# Mutating an antibody against a winged helix-turn-helix protein

The antibody Fv in this series covers a mixed surface on its target, a winged helix-turn-helix domain-containing protein. Part is helical and part is built from strands, and both parts set charged side chains beside nonpolar and aromatic ones. Every structure and binding outcome here is a computational prediction, and none comes from an assay.

Target sequence: MDSQSEQILKYLQAGNALTPLEALRKFNCLRLGARIYDLRQQGYVINSLIIKDDISGKRYARYSLVSLN

Starting design: VH: QVQLQQSGPRLVRPSQTLSLTCAISGDSISNDDYAWSWIRQSPSRGLEWLGRTLQILIWYNDYAVSVKSRITVNPDTSRNQFTLQLNSVTPEDTALYYCARTKLRSPEDDVGYFDYWGQGTLVTVSS VL: QSALTQPASVSGSPGQSITISCTGTSSGGVRYYFFNWYQQHPDKAPKVLLYEASKRASGVSSRFSGSKSGNTASLTISGLQAEDQADYHCSSDKSNEAHVFGGGTKLTVL

Each round mutates the incumbent, the best design so far. Antibody residues are marked heavy or light and numbered sequentially along each chain, without a standard antibody scheme.

## Round 1: light Tyr33Glu

Can glutamate stand in for a tyrosine in CDR-L1? The variant scores below the starting design. The tyrosine lies against target Tyr37, Asp38 and Gln41 and hydrogen-bonds to Asp38. The mutant has no reliable pose, but losing the ring and putting an acid beside an aspartate are both plausible costs.

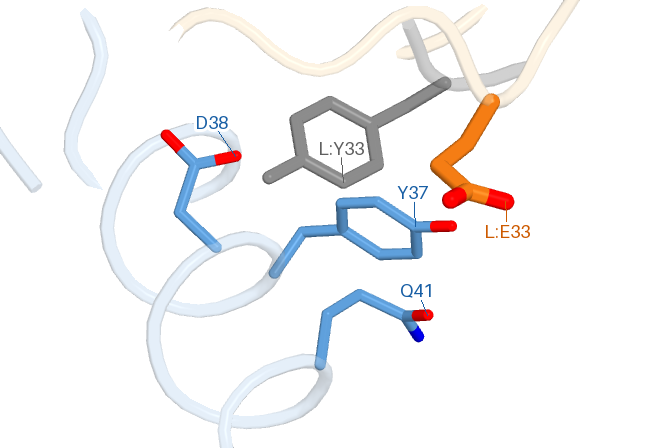
Light Tyr33Glu is shown with the old side chain gray, the new one orange, and target Tyr37, Asp38 and Gln41 blue. Only one of the repeated predictions is pictured each time, with dashes for its possible hydrogen bonds; some don't hold up in repeat predictions, and the text doesn't count them.

## Round 2: heavy Asp32Ile

What happens when an acid in CDR-H1 becomes isoleucine? It comes out behind in the prediction. The aspartate rests on target Lys58 and Arg59, making a salt bridge and a backbone hydrogen bond with the arginine. Isoleucine's side chain can make neither, though this variant's placement is too uncertain to confirm a cause.

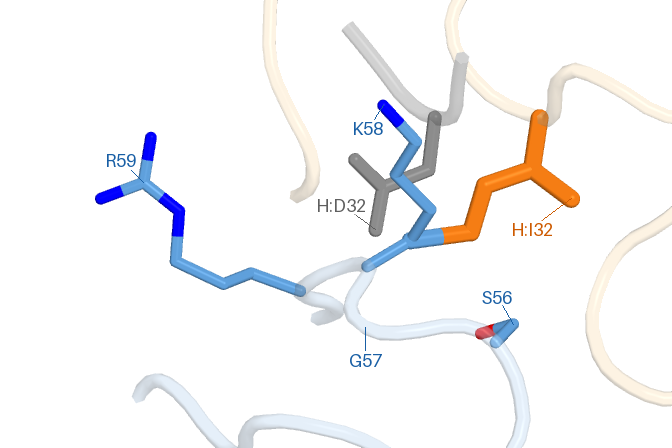
Heavy Asp32Ile appears beside target Ser56, Gly57, Lys58 and Arg59.

## Round 3: heavy Asp32Thr

How does polar threonine fare at the same position? It also scores below the start, again without a dependable pose. A hydroxyl can hydrogen-bond but cannot replace the salt bridge to target Arg59, which suggests that the charge matters.

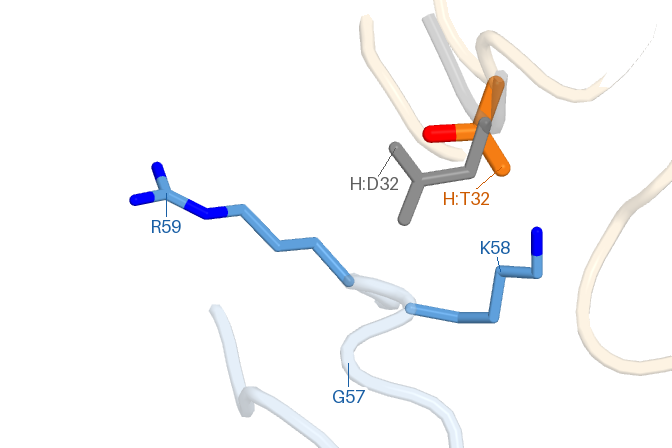
Heavy Asp32Thr is drawn with target Gly57, Lys58 and Arg59.

## Round 4: heavy Pro107Gln/light Arg31Asn/light Ser95Tyr

What about changing CDR-H3, CDR-L1 and CDR-L3 together? The prediction puts this combination behind. In the start, heavy Pro107 touches target Arg59, light Arg31 pairs with target Asp38, and light Ser95 hydrogen-bonds through its backbone to target Arg35. Asparagine gives up the charge pairing, but the variant cannot be placed reliably and no single mutation can be blamed.

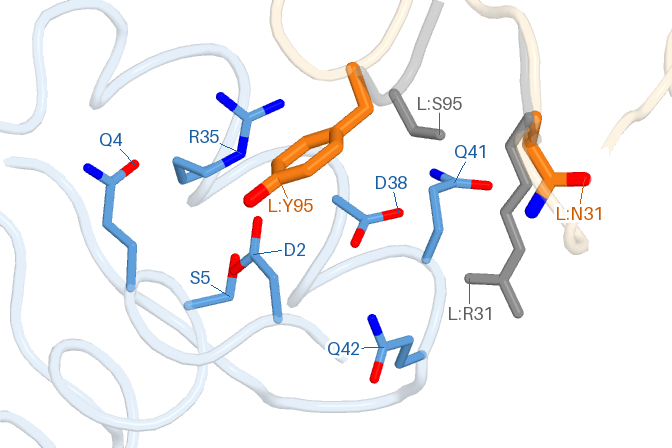
Light Ser95Tyr/Arg31Asn is laid onto the earlier pose, with target Asp2, Gln4, Ser5, Arg35, Asp38, Gln41 and Gln42.

## Round 5: heavy Val111Phe

Does an aromatic ring suit this CDR-H3 position? The variant scores far above the start and becomes the incumbent. Valine reaches only target Ala34, while phenylalanine also reaches Tyr37, probably covering the helix face more fully.

Elsewhere, heavy Glu108 gains hydrogen bonds to target Ser48 and Tyr63, which may contribute. Heavy Asp110 loses its bond to the target Ala34 backbone, and light Tyr33 leaves target Gln41.

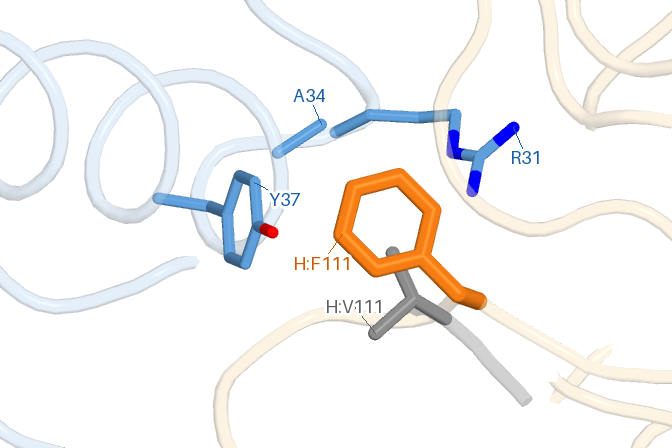
Heavy Val111Phe is shown with target Arg31, Ala34 and Tyr37.

## Round 6: light Asp93Phe

And phenylalanine in place of an acid in CDR-L3? This one comes out far behind in the prediction. The aspartate forms a salt bridge with target Arg31, whereas the ring finds no lasting contact. Heavy Asp110 also loses its bridge to that arginine, so negative charge around it appears important.

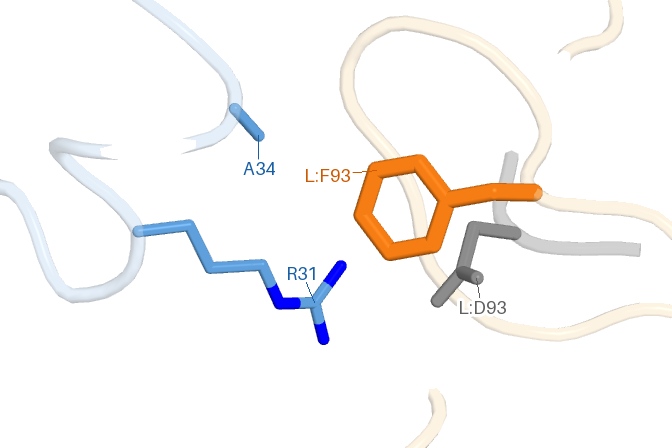
Light Asp93Phe appears with target Arg31 and Ala34.

## Round 7: heavy Pro107Val

What does swapping this CDR-H3 proline for valine do? It scores far above the incumbent and is carried forward with heavy Phe111. By this stage the proline has no consistent target contact, while valine nestles against Ile50, Arg59 and Tyr60 on the target's strands. Its branched, nonpolar side chain probably fills space left unused. Heavy Tyr60 also picks up target Leu30.

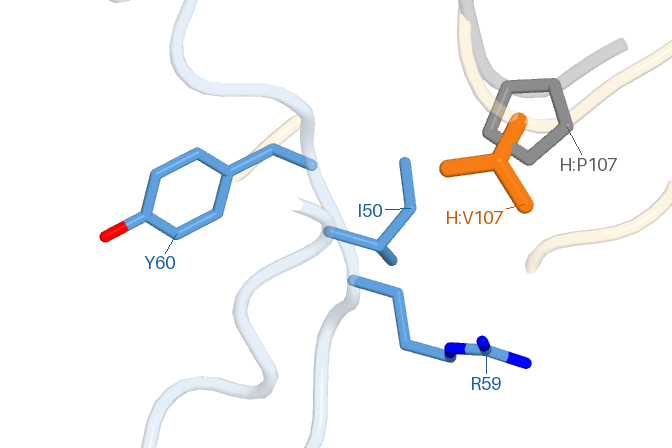
Heavy Pro107Val is drawn beside target Ile50, Arg59 and Tyr60.

## Round 8: heavy Asn61Asp

Does turning a CDR-H2 amide into an acid matter? The variant scores below the incumbent. Either side chain only grazes target Leu30, so the contacts do not explain the difference.

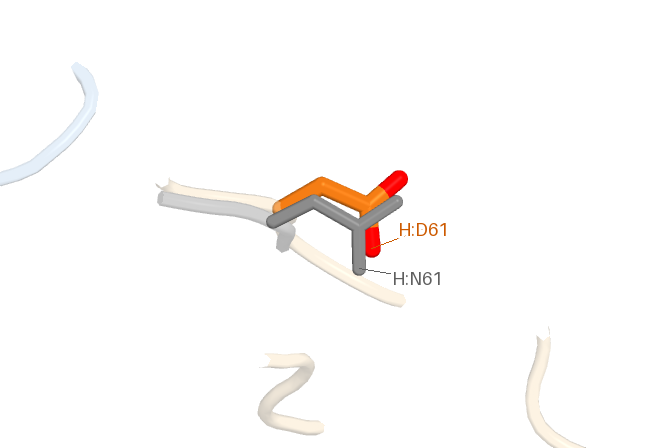
Heavy Asn61Asp is shown with no target residue near enough to draw.

## Round 9: heavy Gln55Asp/heavy Asp109Gln/light Arg31Tyr

What if charges are rearranged across CDR-H2, CDR-H3 and CDR-L1? The set comes out behind in the prediction. Heavy Asp55 turns a hydrogen bond with target Lys58 into a salt bridge, while light Tyr31 makes the reverse trade at target Asp38. Heavy position 109 stays peripheral.

Heavy Tyr60 also loses its bonds to the target backbone, and heavy Asp110 its bridge to target Arg31. The losses may outweigh the gains, but the mutations' effects cannot be separated.

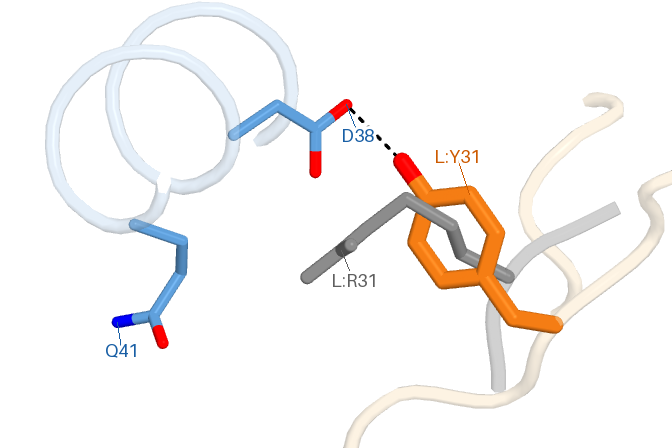
Light Arg31Tyr appears with target Asp38 and Gln41.

## Round 10: light Glu97Tyr

How does tyrosine do in place of this CDR-L3 glutamate? It scores far below the incumbent. Glutamate only brushes target Arg31, while tyrosine presses against it and target Ala34. However, the binder shifts, and heavy Ser30 and Asp32 lose hydrogen bonds to target Lys58 and Arg59. The local gain seems to cost the hold on the strands.

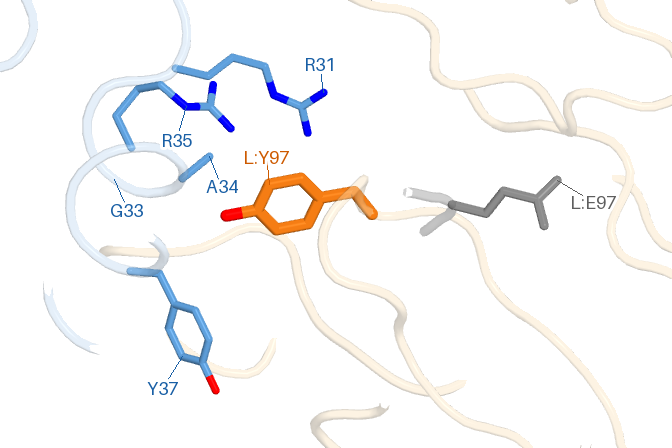
Light Glu97Tyr is shown with the old binder laid onto the new pose, beside target Arg31, Gly33, Ala34, Arg35 and Tyr37.

## Round 11: heavy Tyr60Lys

Can lysine take over from a CDR-H2 tyrosine? The prediction leaves it far behind. Tyrosine contacts target Leu24 and Leu30 and hydrogen-bonds to the backbone of target Pro20 and Leu21. Lysine keeps only Leu30, bonding to its backbone. A positive charge may be poorly suited to this leucine patch next to target Arg31.

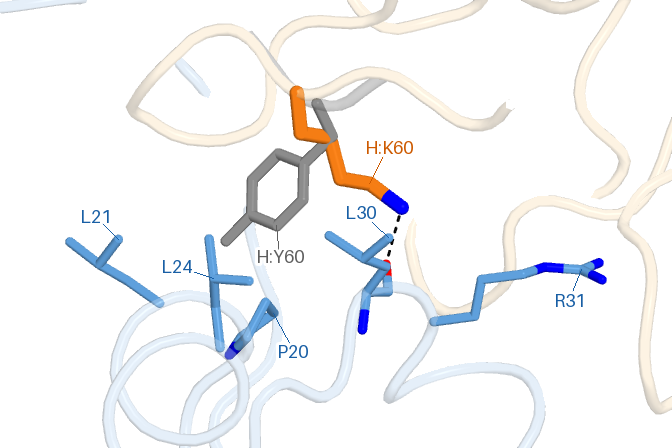
Heavy Tyr60Lys is drawn with target Pro20, Leu21, Leu24, Leu30 and Arg31.

## Round 12: light Phe34Trp

What does a larger ring do in CDR-L1? Tryptophan scores below phenylalanine. Both lie against target Tyr37, and heavy Glu108 loses its packing against target Tyr63. The added bulk finds no new partner and may disturb the fit.

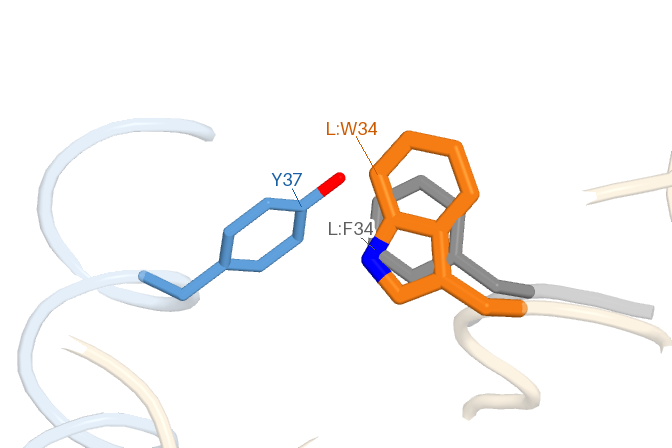
Light Phe34Trp appears beside target Tyr37.

## Round 13: heavy Asp32Ile

Does this CDR-H1 isoleucine behave differently now that CDR-H3 has changed? Here it comes out far behind in the prediction. It touches target Lys58 and Arg59 but lacks aspartate's salt bridge, now with Lys58, and its bond to the Arg59 backbone. Heavy Val107 also loses target Ile50. Packing alone seems a poor substitute for an acid here.

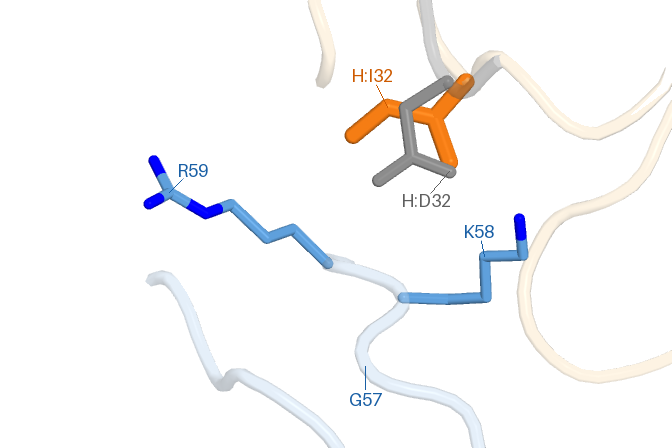
Heavy Asp32Ile is shown with target Gly57, Lys58 and Arg59.

## Round 14: heavy Gln55Tyr/Leu57Ile/Phe111Gly

What comes of pairing two CDR-H2 mutations with glycine in CDR-H3? The result scores far below the incumbent and has no trustworthy pose. Beforehand, heavy Gln55 bonds to target Lys58, heavy Leu57 meets target Asp53 and Tyr60, and heavy Phe111 covers target Ala34 and Tyr37. Round 5 makes the missing ring a suspect, though this round does not isolate it.

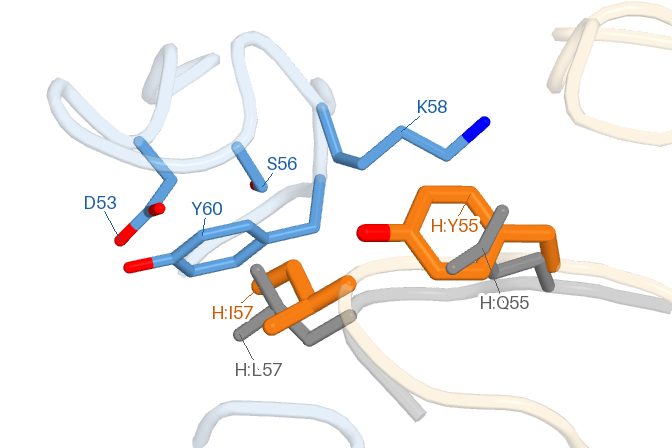
Heavy Leu57Ile/Gln55Tyr is laid onto the earlier pose, with target Asp53, Ser56, Lys58 and Tyr60.

## Round 15: heavy Leu57Ile/heavy Tyr60Val/light Lys94Thr

How do beta-branched residues fare in CDR-H2 and CDR-L3? They come out ahead in the prediction, and all three join the incumbent. Heavy Ile57 keeps leucine's contacts with target Asp53 and Tyr60, and light Thr94 keeps a backbone hydrogen bond to target Arg31. Heavy Val60 gives up target Pro20, Leu21 and Leu24 but holds Leu30, which heavy Asp62 now touches too.

The tyrosine's hydrogen bonds are thus dispensable in this combination. Removing a lysine near target Arg31 may help, but the credit belongs to the set.

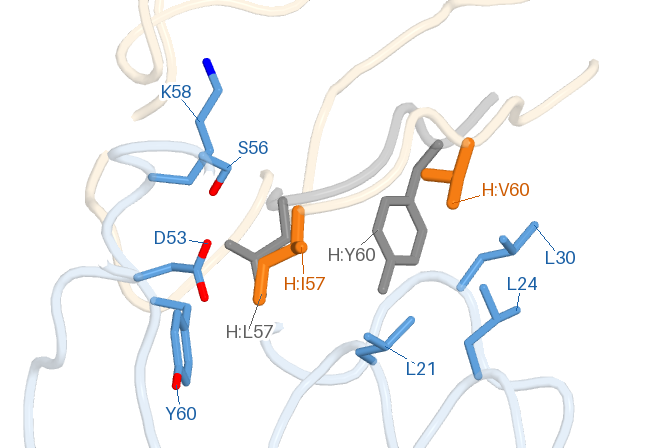
Heavy Leu57Ile/Tyr60Val appears with target Leu21, Leu24, Leu30, Asp53, Ser56, Lys58 and Tyr60.

## Round 16: light Tyr33Val

Can a CDR-L1 tyrosine also become valine? This variant scores below the incumbent. The tyrosine spans target Ala34, Tyr37 and Asp38 and hydrogen-bonds to Arg35 and Asp38. Valine retains only Tyr37, so both the ring's reach and its hydroxyl probably count.

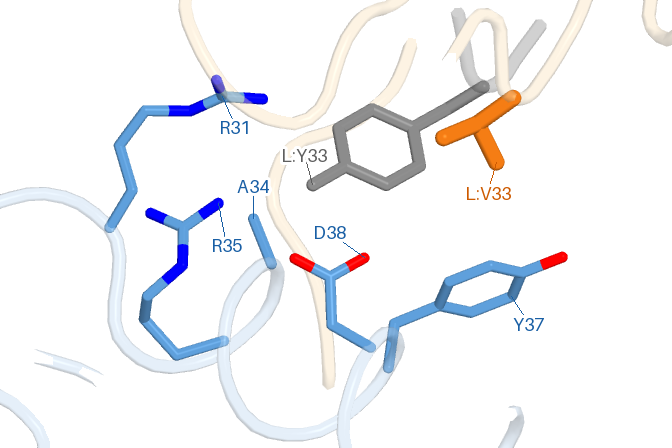
Light Tyr33Val is drawn with target Arg31, Ala34, Arg35, Tyr37 and Asp38.

## Round 17: light Phe34Leu

Is leucine interchangeable with the neighboring phenylalanine? It falls far behind in the prediction. The contact with target Tyr37 disappears, heavy Phe111 loses target Ala34 and Tyr37, and light Tyr33 loses its bond to target Arg35. The aromatic side chains on this helix appear to support one another.

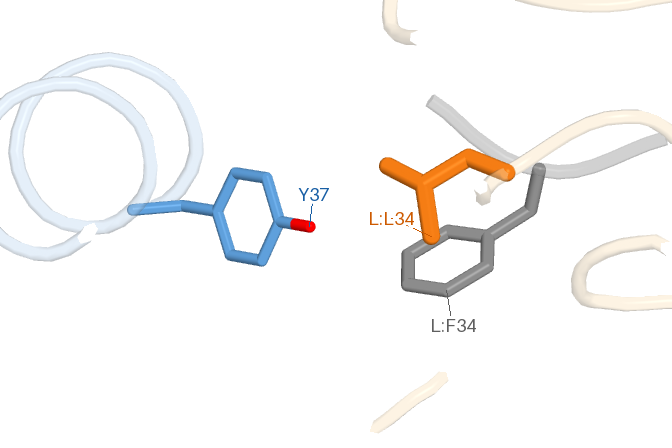
Light Phe34Leu is shown with target Tyr37.

## Round 18: heavy Ser30Lys/Glu108Pro/Asp110Lys

What if CDR-H1 and CDR-H3 become more positive? The combination scores below the incumbent. Heavy Lys30 preserves serine's backbone bond to target Lys58. Heavy Pro108 touches target Ala61 and keeps a backbone bond to target Tyr63, but forfeits glutamate's links to target Arg40 and Ser48. Heavy Lys110 has no stable contact where aspartate paired with target Arg31, and heavy Val107 loses target Ile50 and Tyr60. Lost salt bridges and packing are plausible causes.

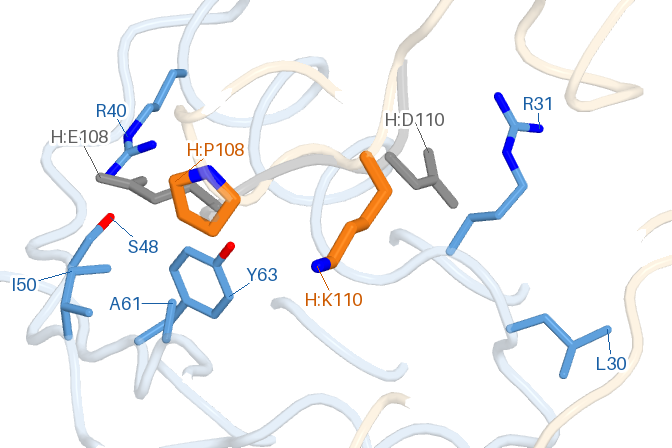
Heavy Glu108Pro/Asp110Lys appears with target Leu30, Arg31, Arg40, Ser48, Ile50, Ala61 and Tyr63.

## The design with heavy Leu57Ile/Tyr60Val/Pro107Val/Val111Phe and light Lys94Thr

The round 15 design is the best of the series. It scores far above the start, and its interface is predicted with confidence.

Final sequence: VH: QVQLQQSGPRLVRPSQTLSLTCAISGDSISNDDYAWSWIRQSPSRGLEWLGRTLQIIIWVNDYAVSVKSRITVNPDTSRNQFTLQLNSVTPEDTALYYCARTKLRSVEDDFGYFDYWGQGTLVTVSS VL: QSALTQPASVSGSPGQSITISCTGTSSGGVRYYFFNWYQQHPDKAPKVLLYEASKRASGVSSRFSGSKSGNTASLTISGLQAEDQADYHCSSDTSNEAHVFGGGTKLTVL

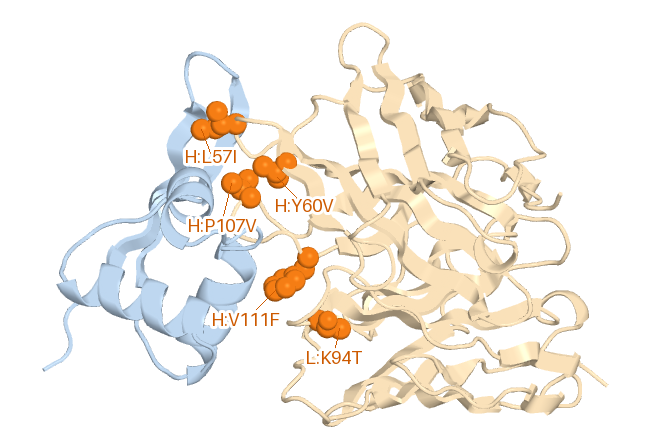
The whole final complex shows the target in pale blue and the binder in pale orange, with side chains that differ from the start as orange spheres.

## What this target wants from a binder

The predictions favor aromatic rings against the helix bearing target Ala34 and Tyr37, supplied by heavy Phe111, light Tyr33 and light Phe34. On the strands, they favor compact, nonpolar heavy Val107 against target Ile50, Arg59 and Tyr60. Beside target Leu30, heavy position 60 accommodates tyrosine, or valine in the combination tried.

They also favor acids facing the target's basic residues: heavy Asp32 at target Lys58 and Arg59, and light Asp93 near target Arg31. Heavy Glu108 and Asp110 fit this pattern, although they are only changed together.

The changes to avoid, by these predictions, are removing those acids, placing lysine at heavy position 60, resizing the light-chain rings, and adding bulk at light position 97, where new local contacts come with a shifted binder.